Client: The target is a putative PIN family toxin from an Acidobacteriota toxin-antitoxin system. Its site mixes oily and aromatic side chains with acidic and polar ones, so a binder has to meet groups that avoid water right beside groups that seek it.

The target sequence is: MNKILRVIFDTNVLVAAARSRRGASYQLISFVPSSKFKLIVSLPLYFEYLDVLMRPDVRPKNLSDIEIVDVVNEIVSSAYYHDIYFLWRPWLKDRKDDMLLELAIASQADYVVTFNLKDFKEIDSFGTEAVVPSDFLKLVRNL

The starting design, a 91-residue minibinder, is: IKRLIRKQEEYIDWLEENAGDDRELQLSALLVKGAHRVVKRVLKKGQDKDPRTRELLDELEEALEIAMANVRNIPIFFKAHADLMPYLKSQ

Consultant: The binder faces that site mainly with helices 2 and 4. All structures and outcomes here come from computed predictions, not measurements. Each step changes the binder and is judged against the current lead, the best design so far.

Client: Take G to S at position 34 with M to V at position 85. Does that bind more tightly than the start?

Consultant: No, it is predicted to bind less tightly. On helix 2, serine adds a hydrogen bond to target N73, which glycine only grazes. On helix 4, however, methionine rests against target N73 and S77, while the shorter valine keeps no steady contact. That loss may outweigh the new bond, though neither change is tested alone. The start remains the current lead.

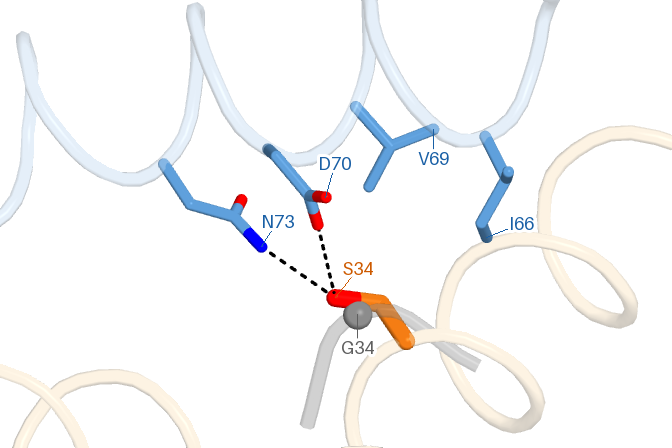
G to S at position 34 near target I66, V69, D70 and N73, with the old side chain gray, the new one orange and target residues blue. These views use one predicted model apiece and draw its polar contacts as dashes; the description keeps to bonds found in a majority of the models.

Client: How about R to K at position 23 with K to R at position 33: better binder, worse binder, or equivalent?

Consultant: A far worse binder, by prediction. In the current lead, binder R23 forms a salt bridge with target D51, and binder K33 brushes target I66. The variant cannot be placed reliably on the target, so contacts do not explain why two changes that preserve charge cost so much.

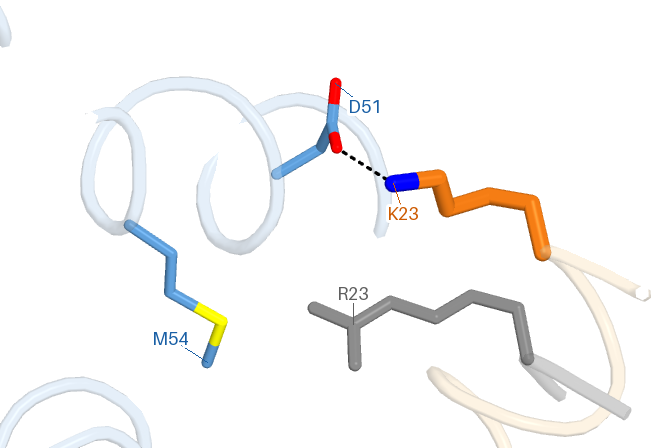
R to K at position 23, beside target D51 and M54.

Client: Are E to I at position 24 and A to V at position 82 tolerated without loss of affinity?

Consultant: Yes, and predicted affinity even improves. Glutamate hardly reaches target F47, whereas isoleucine nestles against target F47, W88 and W91. A hydrocarbon plausibly suits those rings better than a carboxylate does. Valine trades alanine's packing on target Y81 for several glancing contacts, so position 24 looks the likelier contributor, although the pair cannot be separated. Both changes enter the current lead.

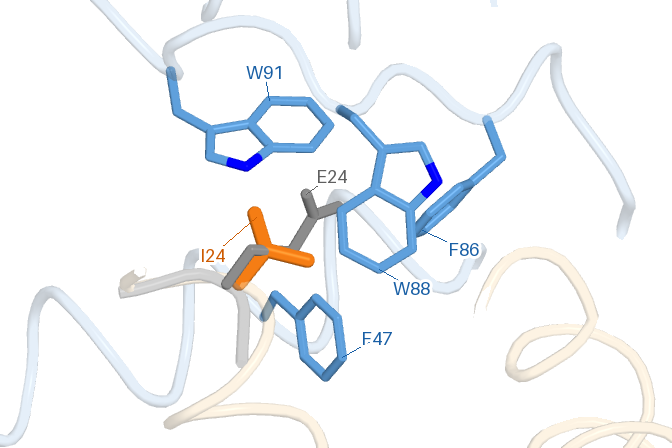
E to I at position 24, with target F47, F86, W88 and W91.

Client: Does adding H to F at position 81 and V to L at position 82 tighten binding?

Consultant: Yes, modelled binding is tighter. Phenylalanine lies against target N73, which histidine only skims, and leucine settles onto target V76 and Y81, where valine makes light contact. Together they seem to fill the space between helix 4 and the target more fully. Both are carried forward.

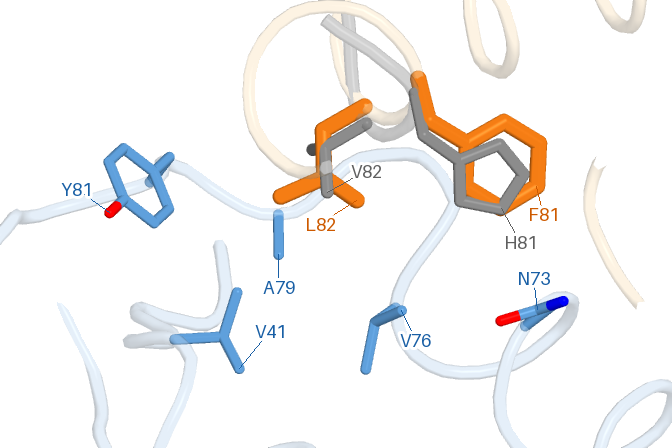
V to L at position 82 and H to F at position 81, with target V41, N73, V76, A79 and Y81.

Client: How do you rate L to K at position 43 with P to K at position 86?

Consultant: About equivalent in the prediction. Binder position 43 has no lasting target contact either way. At 86, proline grazes target S77 and S78, while lysine packs against S78 and makes hydrogen bonds to the target backbone at S77 and A79. Such bonds may merely replace bonds to water. The current lead stays.

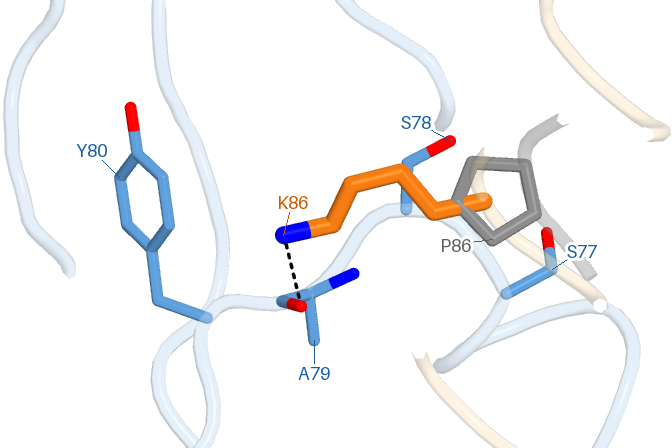
P to K at position 86, with target S77, S78, A79 and Y80.

Client: Can the binder take R to K at position 23 and L to V at position 30 without losing affinity?

Consultant: No, predicted affinity drops. Lysine keeps the salt bridge to target D51. Valine keeps leucine's contacts with target M54 and V69 and adds target L50, but binder L27 loses that same partner, and binder K89 loses target S77. The contacts do not single out a cause. Both steps containing lysine at 23 fare worse, which casts suspicion on it without isolating it.

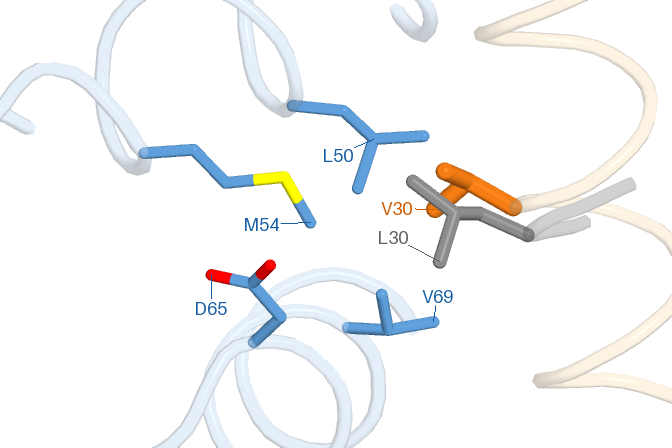
L to V at position 30, with target L50, M54, D65 and V69.

Client: Does K to M at position 33, with P to K at position 86, bind more tightly than the current lead?

Consultant: No, it is expected to bind about as tightly. Methionine leans on target I66, which the original lysine scarcely meets, and binder K86 again bonds to the target backbone. Meanwhile binder L82 loses target V76 and binder K89 loses target S77, so gains and losses may cancel. Neither change is kept.

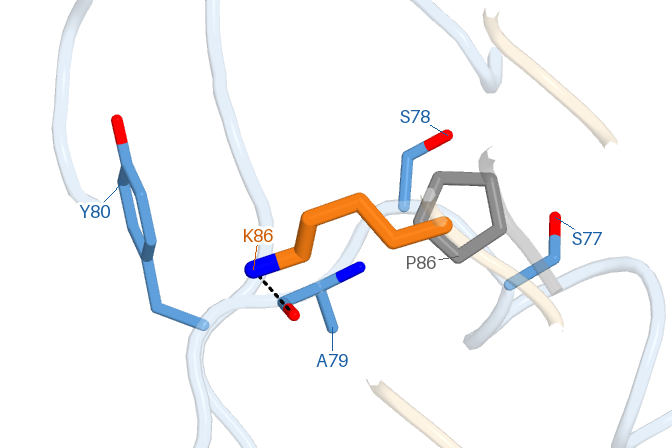
P to K at position 86, alongside target S77, S78, A79 and Y80.

Client: Evaluate R to M at position 72 with L to Y at position 82: better, worse, or equivalent?

Consultant: A worse binder, as modelled. In the binder's loop, arginine lies against target W88; methionine instead has a backbone hydrogen bond to it and touches target R89. Tyrosine retains leucine's target partners, V76 and Y81, and adds V41, while binder F78 loses V41. The larger ring may crowd its neighbor, though losing arginine could also matter. Even with added contacts elsewhere, the pair is set aside.

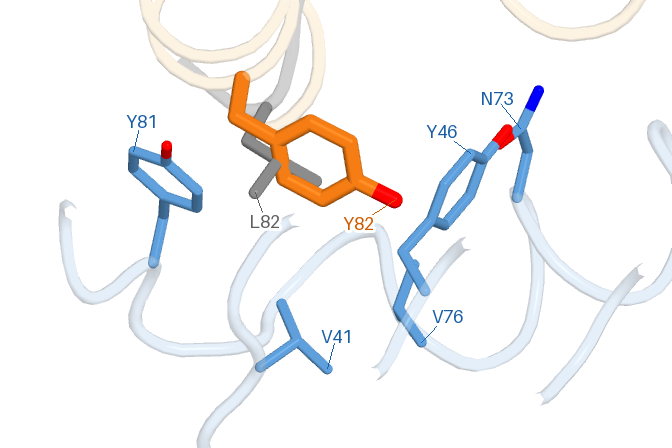
L to Y at position 82, with target V41, Y46, N73, V76 and Y81.

Client: Is affinity preserved with L to M at position 31 and F to E at position 78?

Consultant: No, the predicted loss is large. Methionine keeps leucine's contacts with target Y46 and F47. Binder F78 sits among target V41, L43, Y46 and Y81; glutamate loses V41 and puts a charge against the others. Burying a carboxylate in such oily surroundings is the likely cost, though methionine may share the blame. Binder L27, L30 and F81 also lose contacts.

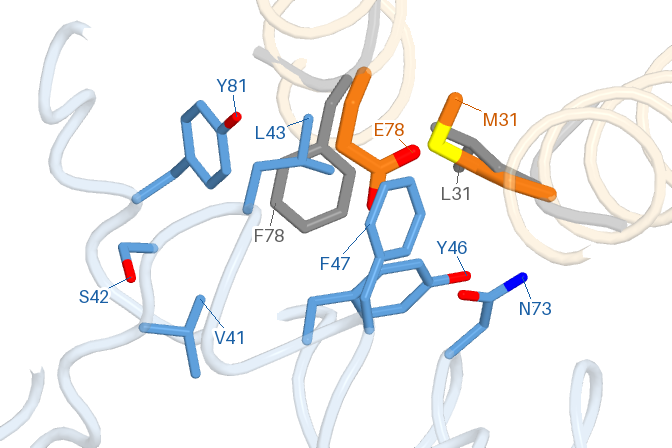
F to E at position 78 and L to M at position 31, with target V41, L43, Y46, F47 and Y81.

Client: Is binding tighter with P to V at position 86 and K to E at position 89?

Consultant: No, computed binding is about as tight. Valine firms up proline's faint contacts, with a backbone hydrogen bond to target S77 and packing on S78. Glutamate still touches target P33, but replaces lysine's salt bridge to target E74 with a pairing of like charges. Either that bridge matters little or valine compensates. The current lead is unchanged.

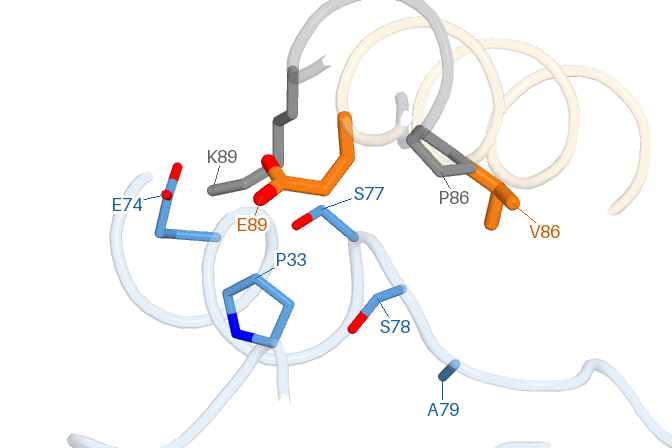
K to E at position 89 and P to V at position 86, with target P33, E74, S77, S78 and A79.

Client: What is the verdict on L to I at position 30 with L to E at position 31?

Consultant: A far worse predicted binder. In the current lead, L30 covers target M54 and V69, and L31 covers target Y46 and F47. The variant has no trustworthy bound arrangement, so there are no new contacts to read. A charge facing those aromatic rings is a plausible cause, but isoleucine's different branching could contribute.

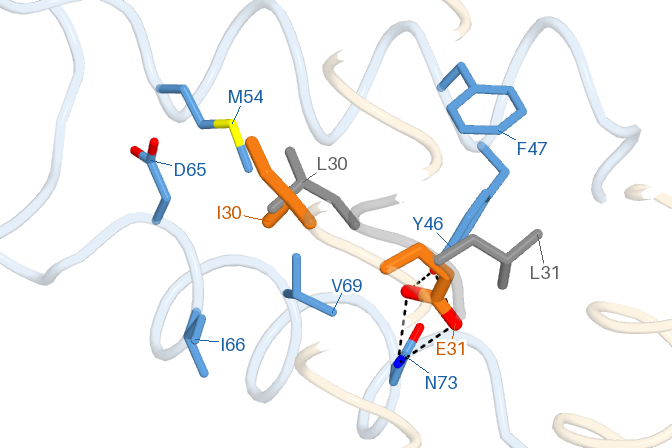
L to I at position 30 and L to E at position 31, with target Y46, F47, M54 and V69.

Client: Are S to Q at position 28 and K to Y at position 89 tolerated?

Consultant: Yes, with predicted affinity essentially unchanged. Glutamine reaches onto target F47, which serine only brushes. Tyrosine keeps target S77 but gives up lysine's contact with target P33 and its bridge to E74, and binder L82 loses target V76. The bridge again seems dispensable or replaceable. Neither change is adopted.

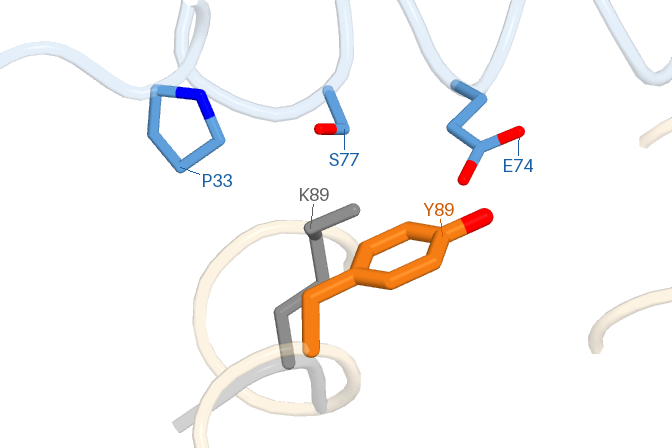
K to Y at position 89, with target P33, E74 and S77.

Client: Do L to D at position 30 and F to M at position 81 give a tighter binder?

Consultant: No, one modelled to be about as tight. Aspartate keeps target V69 but loses M54, and methionine only skims target Y46 and N73, whereas phenylalanine packs on N73. The contacts do not explain this tolerance; perhaps position 30 is exposed enough for a charge to stay hydrated. The current lead stands.

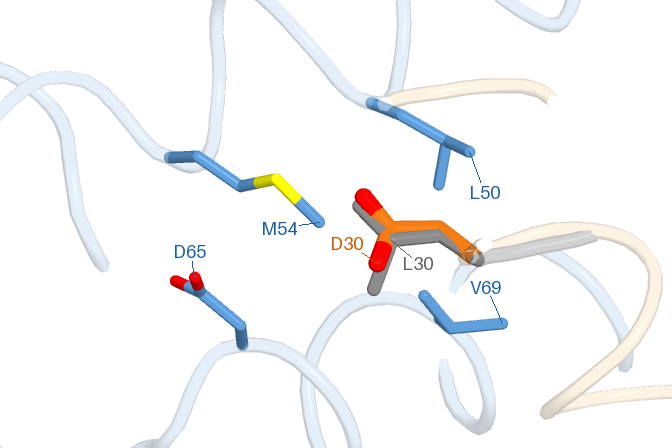
L to D at position 30, with target L50, M54, D65 and V69.

Client: Better, worse, or equivalent for R to Y at position 23 with I to L at position 74?

Consultant: Roughly equivalent, by prediction. Tyrosine replaces the salt bridge to target D51 with a hydrogen bond and lies against target D51 and M54. Leucine meets target L43 more fully than isoleucine does, while binder L27 loses target D51. A positive charge at 23 seems unnecessary in this pairing, but the changes are not kept.

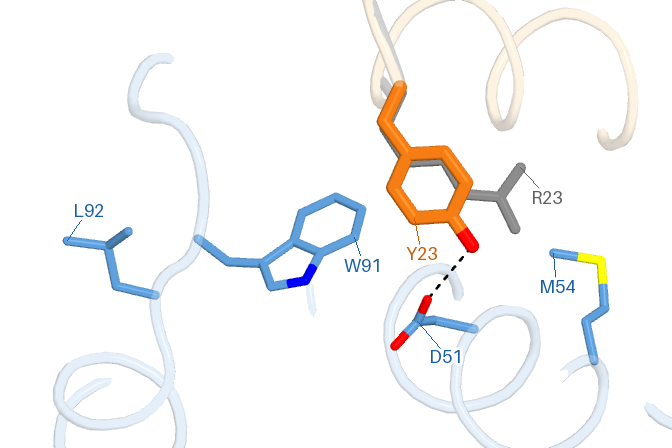
R to Y at position 23, with target D51, M54, W91 and L92.

Client: Does affinity survive I to Q at position 24 with L to F at position 30?

Consultant: Yes, computed affinity is about the same. Glutamine leaves isoleucine's target partners, F47 and W88, for W91. Phenylalanine keeps leucine's contacts with target M54 and V69 and adds D65. Position 30 appears to have room for a ring, which might offset a loss at 24. The current lead holds.

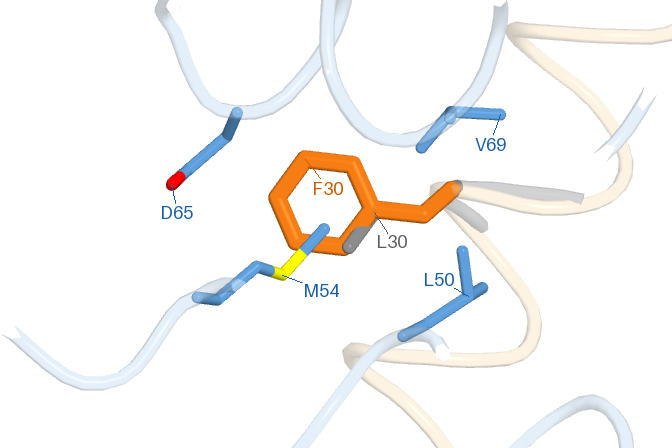
L to F at position 30, with target L50, M54, D65 and V69.

Client: With I to F at position 24 and L to Q at position 82, is binding tighter?

Consultant: No, it is predicted to be about as tight. Phenylalanine keeps target F47 but loses W88. Glutamine still rests on target Y81 and exchanges leucine's packing on target V76 for a hydrogen bond to its backbone, which may help accommodate the polar amide. Binder P86 also gains target S78. Neither change is carried forward.

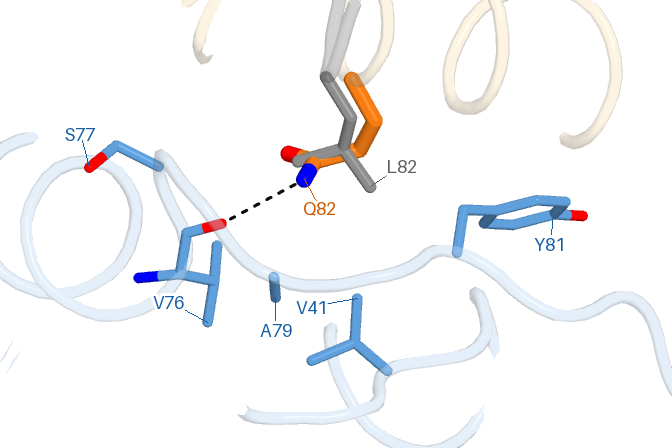
L to Q at position 82, with target V41, V76, S77, A79 and Y81.

Client: Which design comes out best overall?

Consultant: The one from the fourth step, predicted to bind far better than the start, with a confidently modelled interface. Its net changes are E to I at position 24, H to F at position 81 and A to L at position 82.

Its sequence is: IKRLIRKQEEYIDWLEENAGDDRILQLSALLVKGAHRVVKRVLKKGQDKDPRTRELLDELEEALEIAMANVRNIPIFFKAFLDLMPYLKSQ

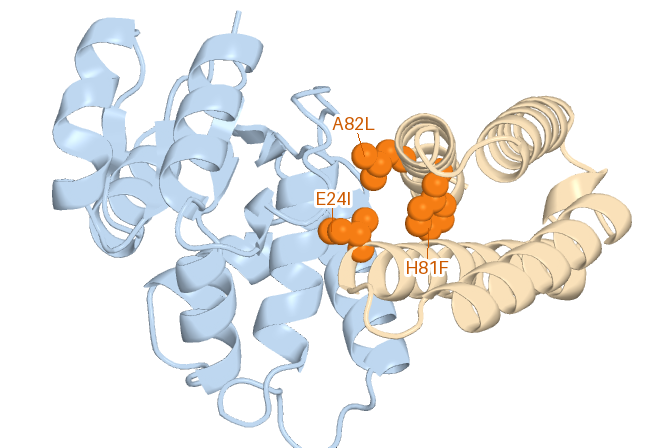
The whole final complex, with the target pale blue, the binder pale orange and side chains that differ from the start as orange spheres.

Client: So what does this target want from a binder?

Consultant: The predictions favor a hydrophobic face spanning two helices. On helix 2, binder I24, L27 and L31 gather around target F47. On helix 4, binder F78 fits among target V41, L43, Y46 and Y81, binder L82 covers target V76 and Y81, and binder F81 and M85 meet target N73. Around them, binder R23, R37 and K89 pair with target D51, D70 and E74, though R37 is never varied.

Within the pairs tried, there is latitude at binder positions 30, 86 and 89, and for tyrosine at 23, glutamine or phenylalanine at 24, methionine at 81 and glutamine at 82. Since every change has a partner, the warnings are inferences: the predictions favor keeping methionine at 85, avoiding lysine at 23 and tyrosine at 82, and above all keeping acidic side chains out of positions 31 and 78.